Side-chain swaps in a minibinder against a HIRAN domain

A tryptophan on a beta strand is the most distinctive residue of this site, which also takes in small strand residues and several lysines and arginines. The target is a HIRAN domain-containing protein from Pseudomonadota, and the binder is a 67-residue minibinder that meets it with two helices. All structures and binding effects here are computed rather than measured, so they may be mistaken.

Target sequence: MTDVSDRDEKPGRAAIVAGTGHKNENGASRARLIQRHCRKDMEIQLRREPSNPYDSNAISVWMPVPRFLFWGTKHVQIGYIKSRRAKSLAPVMDKGVKVEAFVHSFWAPDDLLIPRVSLSLYY

Starting binder: NEIFEDDVRDSLGQFARLVERFRREGKEEESRQKLLRQMLSYLDFMRDHIELLEREQEQERREQQQQ

Computed backbone of the complex, before any changes:
């Protein structure tokens, strides 16, 4: 109980990214974006979409990608937080709680397979 | 965890469809090592995610027991 190492760090909460096999509105393949750019421990941006007509708990998942030659980064969507986690997480975000997200693990084969992305969430 | 089980089931379905596609195209031998590698790497992903889930669940149990 008094071991200081047990108090240093809480584990992140797990989330799976849904919709990684779809295309973005500009036609870009989410799977190709993940294959090219996703890395373990990469910081992920979460965006609340309370006006989403299909799910009022929607939380879109955005990955940073490099712009050309050191002009910073832009964010591209790679999917949504799966709806069960989104149901518990959306109210937390709506209260103004900061939620930090990082890639925990990913699987991104080159072929016709839909990639998988696991996130660790901290809040 | 029901959400992760559905994700695994879907991924296994992807592998099954790809195997059948290669069978139809006569590419079983040429593709077998590649498919095996992809399946093994998927297992590595599963393990990583399950370990995170288990750590999360253990932390929740500890917090409840400290009431």
């Amino acid at each position: 109980m008094t071991d200081v190492s047990d108090r240093d760090e809480k584990p992140g909460r797990a989330a799976i990214v849904a919709g990684t096999g779809h295309k973005n509105e500009n036609g870009a393949s989410r799977a190709r974006l993940i294959q090219r750019h996703c890395r373990k421990d990469m910081e992920i941006q979460l965006r609340r979409e309370p006006s989403n007509p299909y799910d009022s708990n929607a939380i879109s998942v955005w990955m940073p990608v490099p712009r050309f030659l050191f002009w910073g980064t832009k964010h591209v969507q790679i999917g949504y937080i799966k709806s069960r986690r989104a149901k518990s997480l959306a109210p937390v975000m709506d209260k103004g709680v900061k939620v930090e997200a990082f890639v925990h693990s990913f699987w991104a084969p080159d072929d016709l397979l839909i990639p998988r992305v696991s996130l660790s969430l901290y809040y | 965890n029901e959400i992760f089980e559905d994700d695994v089931r879907d991924s296994l379905g992807q592998f099954a469809r790809l195997v059948e596609r290669f069978r139809r195209e006569g590419k079983e031998e040429e593709s077998r090592q590649k498919l095996l590698r992809q399946m093994l790497s998927y297992l590595d992903f599963m393990r990583d995610h399950i370990e995170l889930l288990e750590r999360e669940q253990e932390q929740e149990r500890r917090e409840q027991q400290q009431q």

Every swap is in the binder. Each mutant is built on, and compared with, the best design so far, called the reference.

1. The Ile3Met and Phe45Leu pair seems to hurt predicted binding. On helix 2, Phe45 lies against target Ser105, Phe106, Trp107, Arg116, Val117 and Ser118. Leucine no longer reaches Val117 or Ser118, suggesting that it underfills the patch. On helix 1, Met3 trades target Lys82 for Arg85 and may share the blame. The starting design remains the reference.

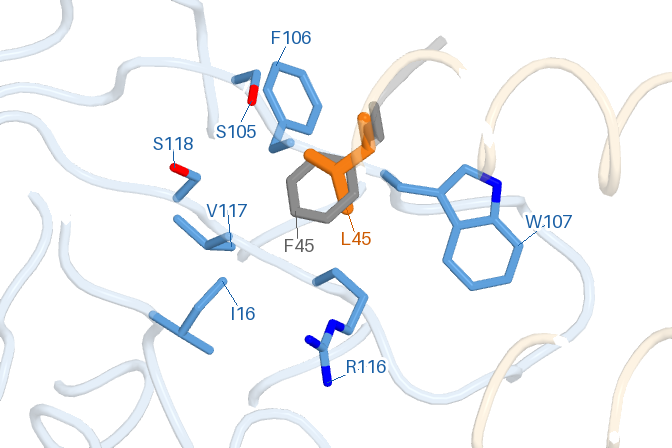
Phe45Leu near target Trp107, Val117 and Ser118, with the old side chain gray, the new one orange and target residues blue. Only one of the repeated predictions is pictured each time, with dashes for its possible hydrogen bonds; the discussion ignores those that don't recur across predictions.

2. Predicted affinity for the Tyr42Asp and Asp48Val mutant goes down. Asp42 gains a salt bridge to target Arg116 but has no ring to offer Trp107, while Val48 loses the hydrogen bonds to target His104 and Ser105. The new charge pair apparently cannot cover those costs, and both swaps are dropped.

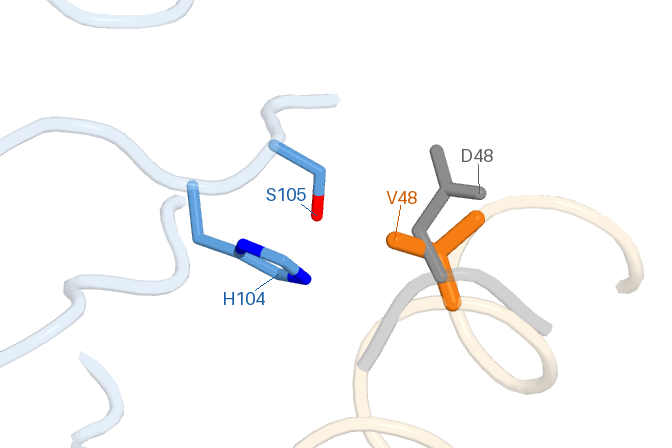
Asp48Val beside target His104 and Ser105.

3. If Ile3Val, Asp10Glu and Gln14His are introduced, binding is expected to improve. Position 14 shifts along a target loop from Leu113 and Ile114 to Asp111 and Leu112. Binder Arg21 now pairs with that Asp111, and binder Ser11 meets target Trp107. Val3 and Glu10 hardly reach the target, so the gain may come from helix 1 settling differently. This mutant becomes the reference.

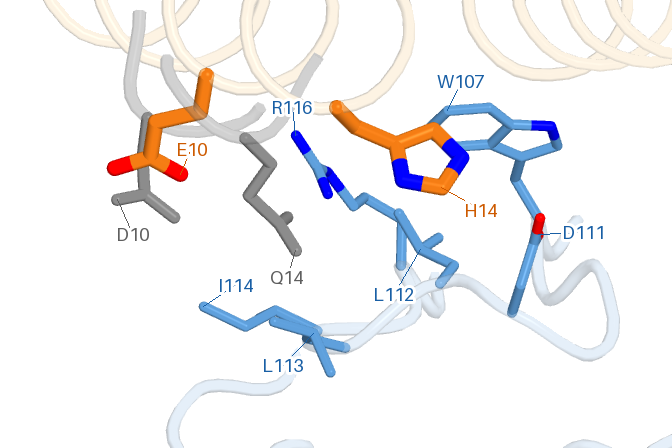
Gln14His and Asp10Glu with target Asp111, Leu112, Leu113, Ile114 and Arg116.

4. Flag on Asp7Glu with Asp48Asn: possibly no change in predicted affinity. Glu7 forms salt bridges with target Lys82 and Arg116, while binder His14 leaves the loop. Asn48 keeps the backbone hydrogen bond to target His104 and still rests on Ser105, though without bonding to it. Gains and losses may cancel, and the reference stands.

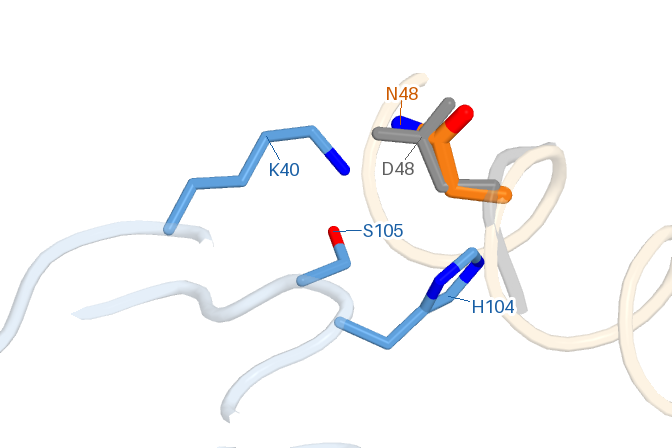
Asp48Asn with target Lys40, His104 and Ser105.

5. Status of Ser11Lys with Asp48Glu: modelled affinity greatly diminished versus the reference. Lys11 gives up the serine's hydrogen bond to target Arg116 and brings positive charge to a basic region, a plausible source of the damage. Glu48 exchanges its hydrogen bond to target Ser105 for a salt bridge to Lys40. Neither swap is kept.

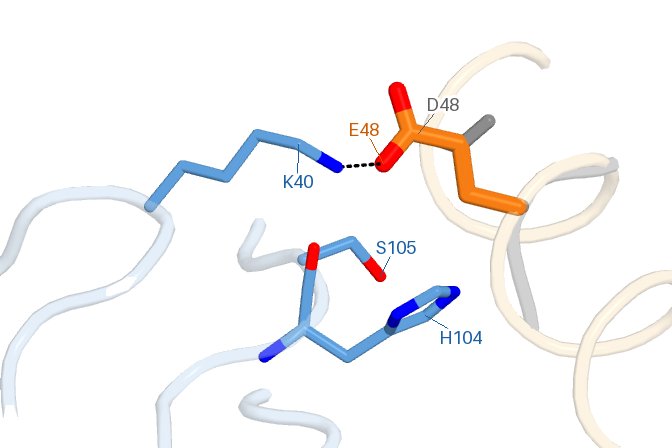
Asp48Glu with target Lys40, His104 and Ser105.

6. Here is the call for Asp7Gln, Phe45Val and Arg55Ile: predicted binding is sharply down. The mutant cannot be placed reliably, so its contacts are unknown. It removes the charge that paired with target Arg116, the ring that covered the strands and the arginine that lay against target Pro11. Any of these could matter, and all three swaps are discarded.

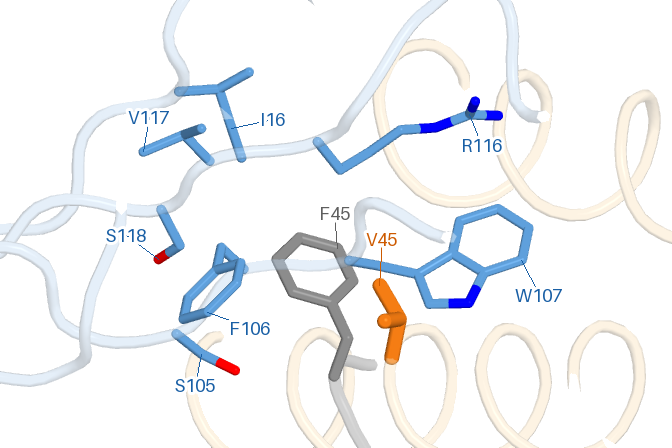
Phe45Val, overlaid on the earlier design's pose, among target Ser105, Trp107 and Arg116.

7. The Arg21Asn and Phe45Gln changes seem to hurt badly in the prediction, and are dropped. Again there is no dependable pose. Asparagine cannot reproduce Arg21's salt bridge to target Asp111, but the likelier problem is a flexible, polar glutamine replacing a broadly packed aromatic ring.

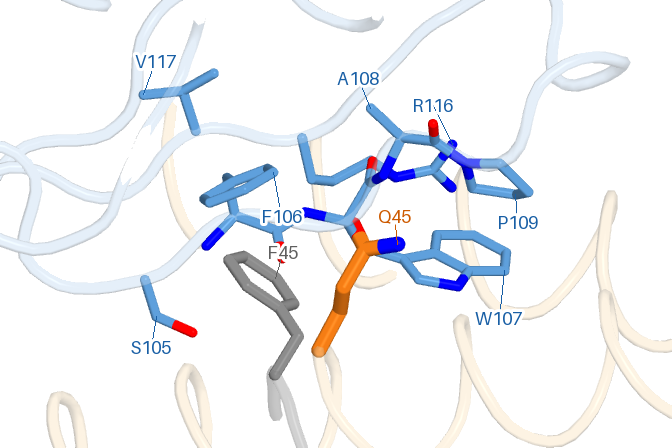
Phe45Gln, overlaid on the earlier design's pose, near target Phe106, Trp107 and Arg116.

8. Predicted affinity for the Leu18Met, Leu52Met and Glu63Phe mutant stays about the same. Met52 keeps the leucine's contacts with target Ala14, His104 and Ser120 and extends to Gly12 and Leu119. Phe63 forfeits a salt bridge to target Lys10, and position 18 remains marginal. These effects may be small or may offset each other. The reference is unchanged.

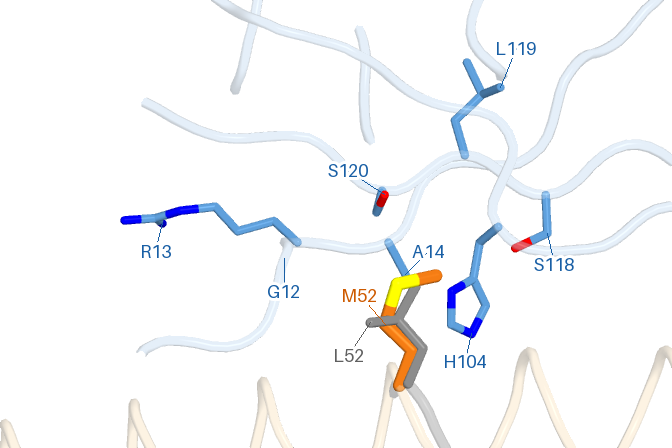
Leu52Met among target Gly12, Ala14, His104, Leu119 and Ser120.

9. If His49Met and Leu52Tyr go in, binding is predicted to weaken. Tyr52 adds hydrogen bonds to target Ser120 and the backbone of Gly12 and Arg13. However, Met49 loses the histidine's hydrogen bond to target Ser118 and its contact with Ile16, and binder Phe45 also slips off Ser118. The disturbed fit there may outweigh the new bonds. Neither swap carries forward.

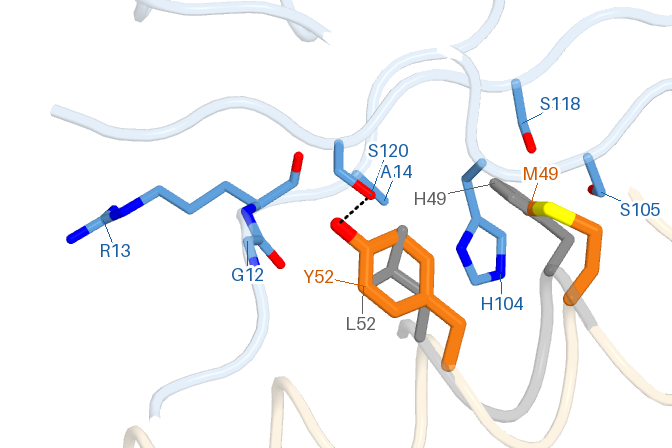
Leu52Tyr and His49Met with target Gly12, Arg13, Ser118 and Ser120.

10. Flag on Glu10Asp with Arg21Leu: a possible affinity gain, as modelled. Glu10 only grazed target Arg116, whereas the restored aspartate pairs with both Arg116 and Lys82. Leu21 releases target Asp111, while binder Glu2 and Val3 engage target Arg84. Helix 1 appears to settle toward the basic patch, although either swap could drive that. This mutant is the new reference.

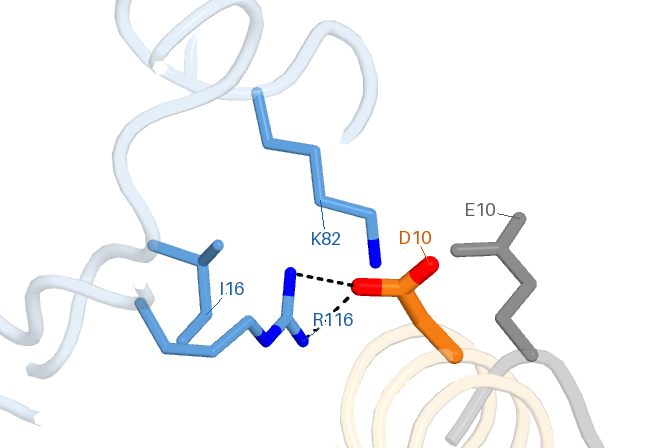
Glu10Asp near target Ile16, Lys82 and Arg116, with the old binder overlaid on the new pose.

11. Status of Glu2Asp with Lys34Arg: predicted affinity retained from the reference. Both swaps conserve charge, yet the salt bridges from position 2 to target Arg84 and from position 34 to target Asp110 disappear. That suggests these outlying pairs contribute little. The reference stays.

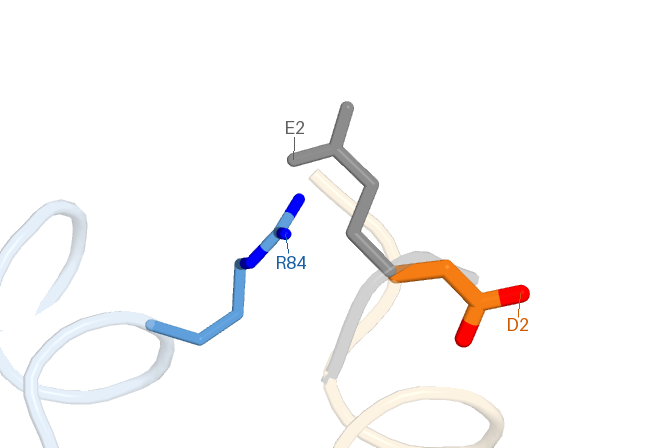
Glu2Asp beside target Arg84.

12. The call for Asp10Tyr, Leu18Arg and Lys34Leu is that computed binding is far down. Tyr10 lies against target Ile114 and Arg116 but cannot make the aspartate's salt bridges. Position 18 leaves target Trp107 to pair with Asp110, which Leu34 no longer holds. Binder Glu2 and Val3 also lose packing against target Arg84, so helix 1 may be displaced. The mutant is set aside.

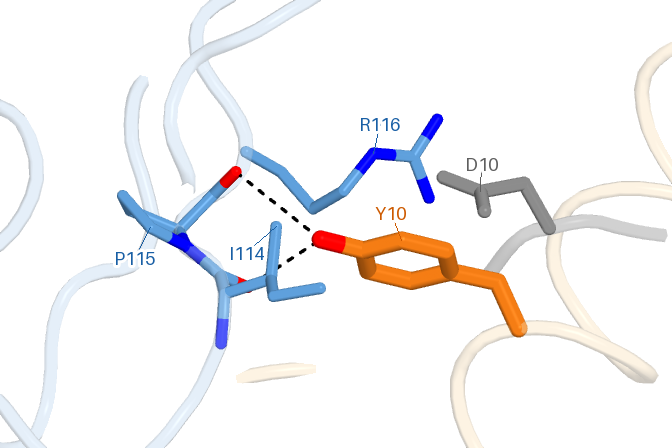
Asp10Tyr near target Ile114, Pro115 and Arg116, with the old binder overlaid on the new pose.

13. Leu53Gln together with Arg55Lys seems to hurt modelled binding. Lys55 rests on target Pro11 as the arginine did, but Gln53 nearly loses the leucine's contact with target Ala14. An alanine methyl group probably prefers a nonpolar neighbour, though the swaps are not tested separately. Both are dropped.

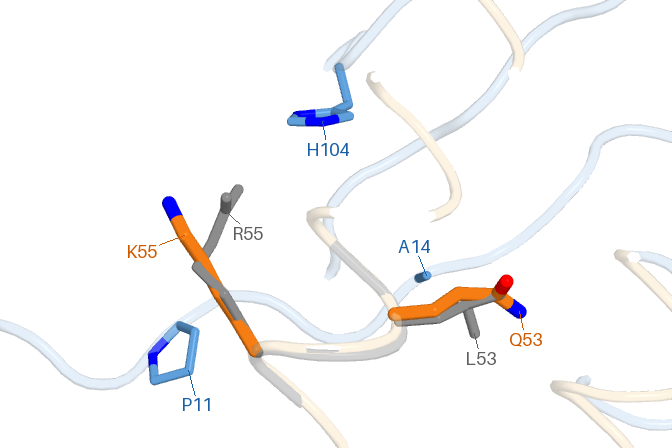
Arg55Lys and Leu53Gln with target Pro11, Ala14 and His104.

14. Predicted affinity for the Tyr42Arg and Phe45Tyr mutant falls steeply. In the reference, Tyr42 sits against target Trp107 and hydrogen bonds to Arg116. Arg42 still touches the tryptophan but puts a like charge beside Arg116, which probably repels it. Tyr45 keeps the phenylalanine's contacts except target Ile16, and its hydroxyl may be awkward to bury. The reference holds.

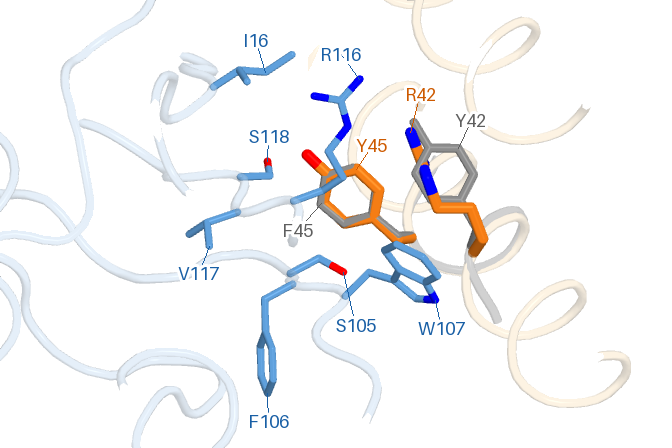
Phe45Tyr and Tyr42Arg among target Ile16, Trp107 and Arg116.

15. If Asp10Asn and Leu21Ile are introduced, binding is expected to stay about the same. Asn10 loses the salt bridges but still touches target Lys82 and hydrogen bonds to Arg116, so a small polar side chain may suffice here. Ile21, like the leucine, only brushes target Leu113. Neither is adopted.

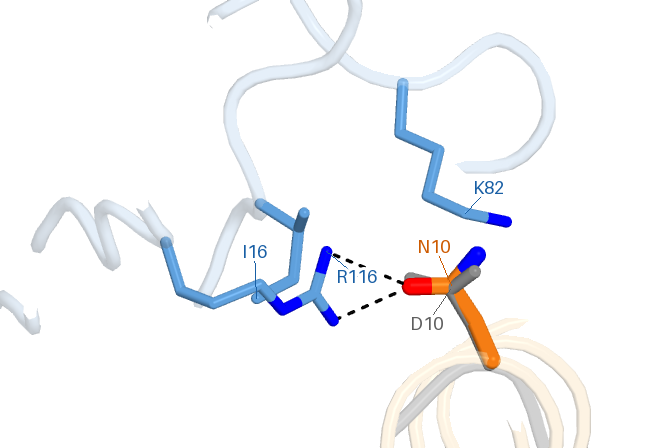
Asp10Asn with target Ile16, Lys82 and Arg116.

16. Flag on Phe45Tyr, Leu52Asp and Glu56Asp: a possible large loss of predicted affinity. No trustworthy pose emerges, leaving only the old contacts to reason from. Asp52 puts a charge where leucine packed against target Ala14 and His104. Asp56 may be too short for the glutamate's links to target Arg85 and the Ala14 backbone, and Tyr45 again adds a hydroxyl. None is kept.

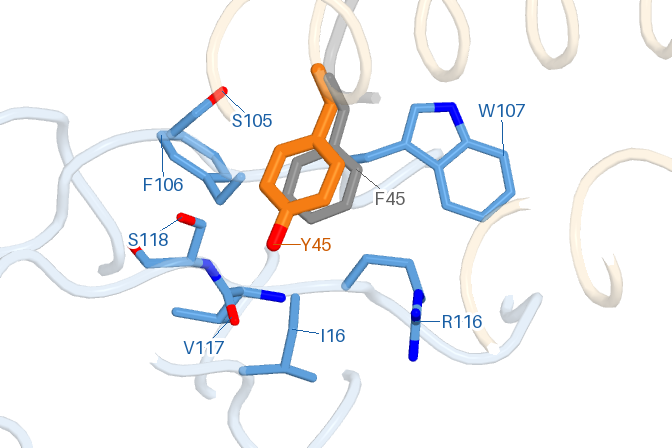
Phe45Tyr, overlaid on the earlier design's pose, with target Ile16, Trp107 and Ser118.

17. Status of Asp6Trp, Phe45Thr and Leu52Thr: computed affinity far below the reference. This mutant also lacks a reliable placement. Trp6 removes an acid that paired with target Lys82, and the threonines shrink two hydrophobic side chains that covered the strands. Lost packing is a reasonable guess at the cause, and the mutant is discarded.

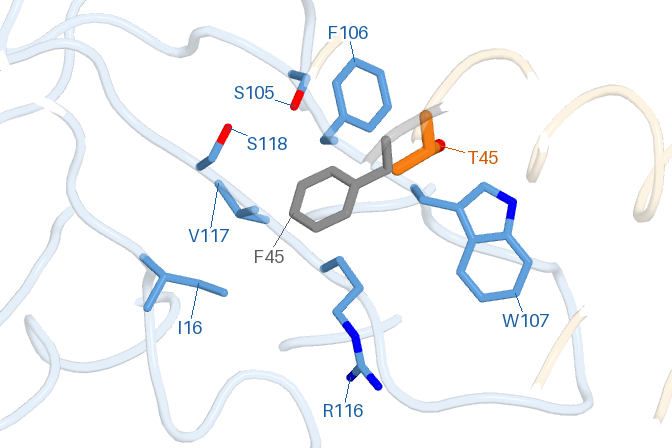
Phe45Thr with target Ser105, Phe106, Trp107 and Arg116.

18. Here is the call for Glu2Trp, Asp10Glu and Ser11Ala: predicted binding is down. Trp2 loses target Arg84, and binder Asp6 lets go of target Lys82. Glu10 keeps its salt bridges to target Lys82 and Arg116, while position 11 stays at the fringe. Since the Arg84 pairing looked dispensable in mutant 11, the contacts give no clear culprit. These swaps are dropped.

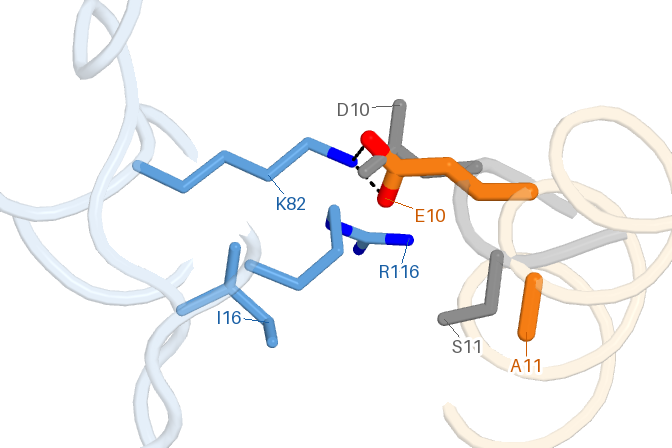
Asp10Glu and Ser11Ala with target Ile16, Lys82 and Arg116.

The best design overall is mutant 10: NEVFEDDVRDSLGHFARLVELFRREGKEEESRQKLLRQMLSYLDFMRDHIELLEREQEQERREQQQQ

It differs from the start by Ile3Val, Gln14His and Arg21Leu, with position 10 back at aspartate. It is predicted to bind far better than the start, through a confidently modelled interface. All three differences lie in helix 1, and none is tested alone.

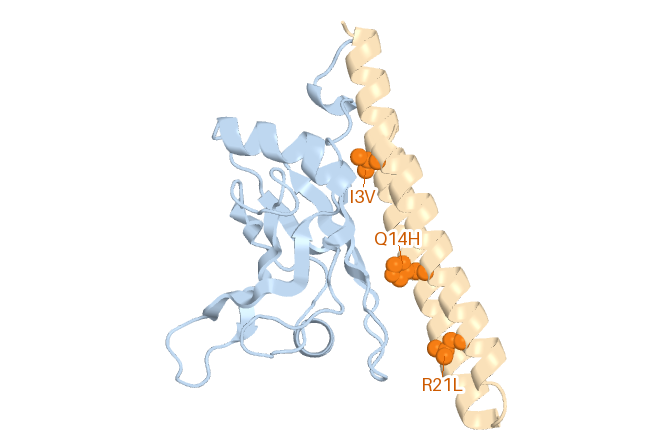
The whole final complex, with the target pale blue, the binder pale orange and side chains that differ from the start as orange spheres.

For this target, the predictions favor a helix that covers the strands with aromatic and aliphatic side chains. Binder Phe45 spans the patch around target Trp107 and Arg116, and every mutant replacing it fares worse, although always alongside other swaps. Around it, the favored binder residues are Tyr42 against that same target pair, His49 bonded to target Ser118, and Leu52 and Leu53 over target Ala14. Methionine appears acceptable at 52, and aspartate or asparagine suits 48. Binder Glu56 reaches target Arg85, though its own contribution is unresolved.

On helix 1, the predictions favor acidic or small polar side chains facing target Lys82, Arg84 and Arg116, with aspartate or asparagine at binder position 10, together with Val3, His14 and an aliphatic residue at 21. They argue against positive charge at binder positions 11 and 42, against smaller or more polar residues at 45, 52 and 53, and against giving up established packing for an extra salt bridge or hydrogen bond.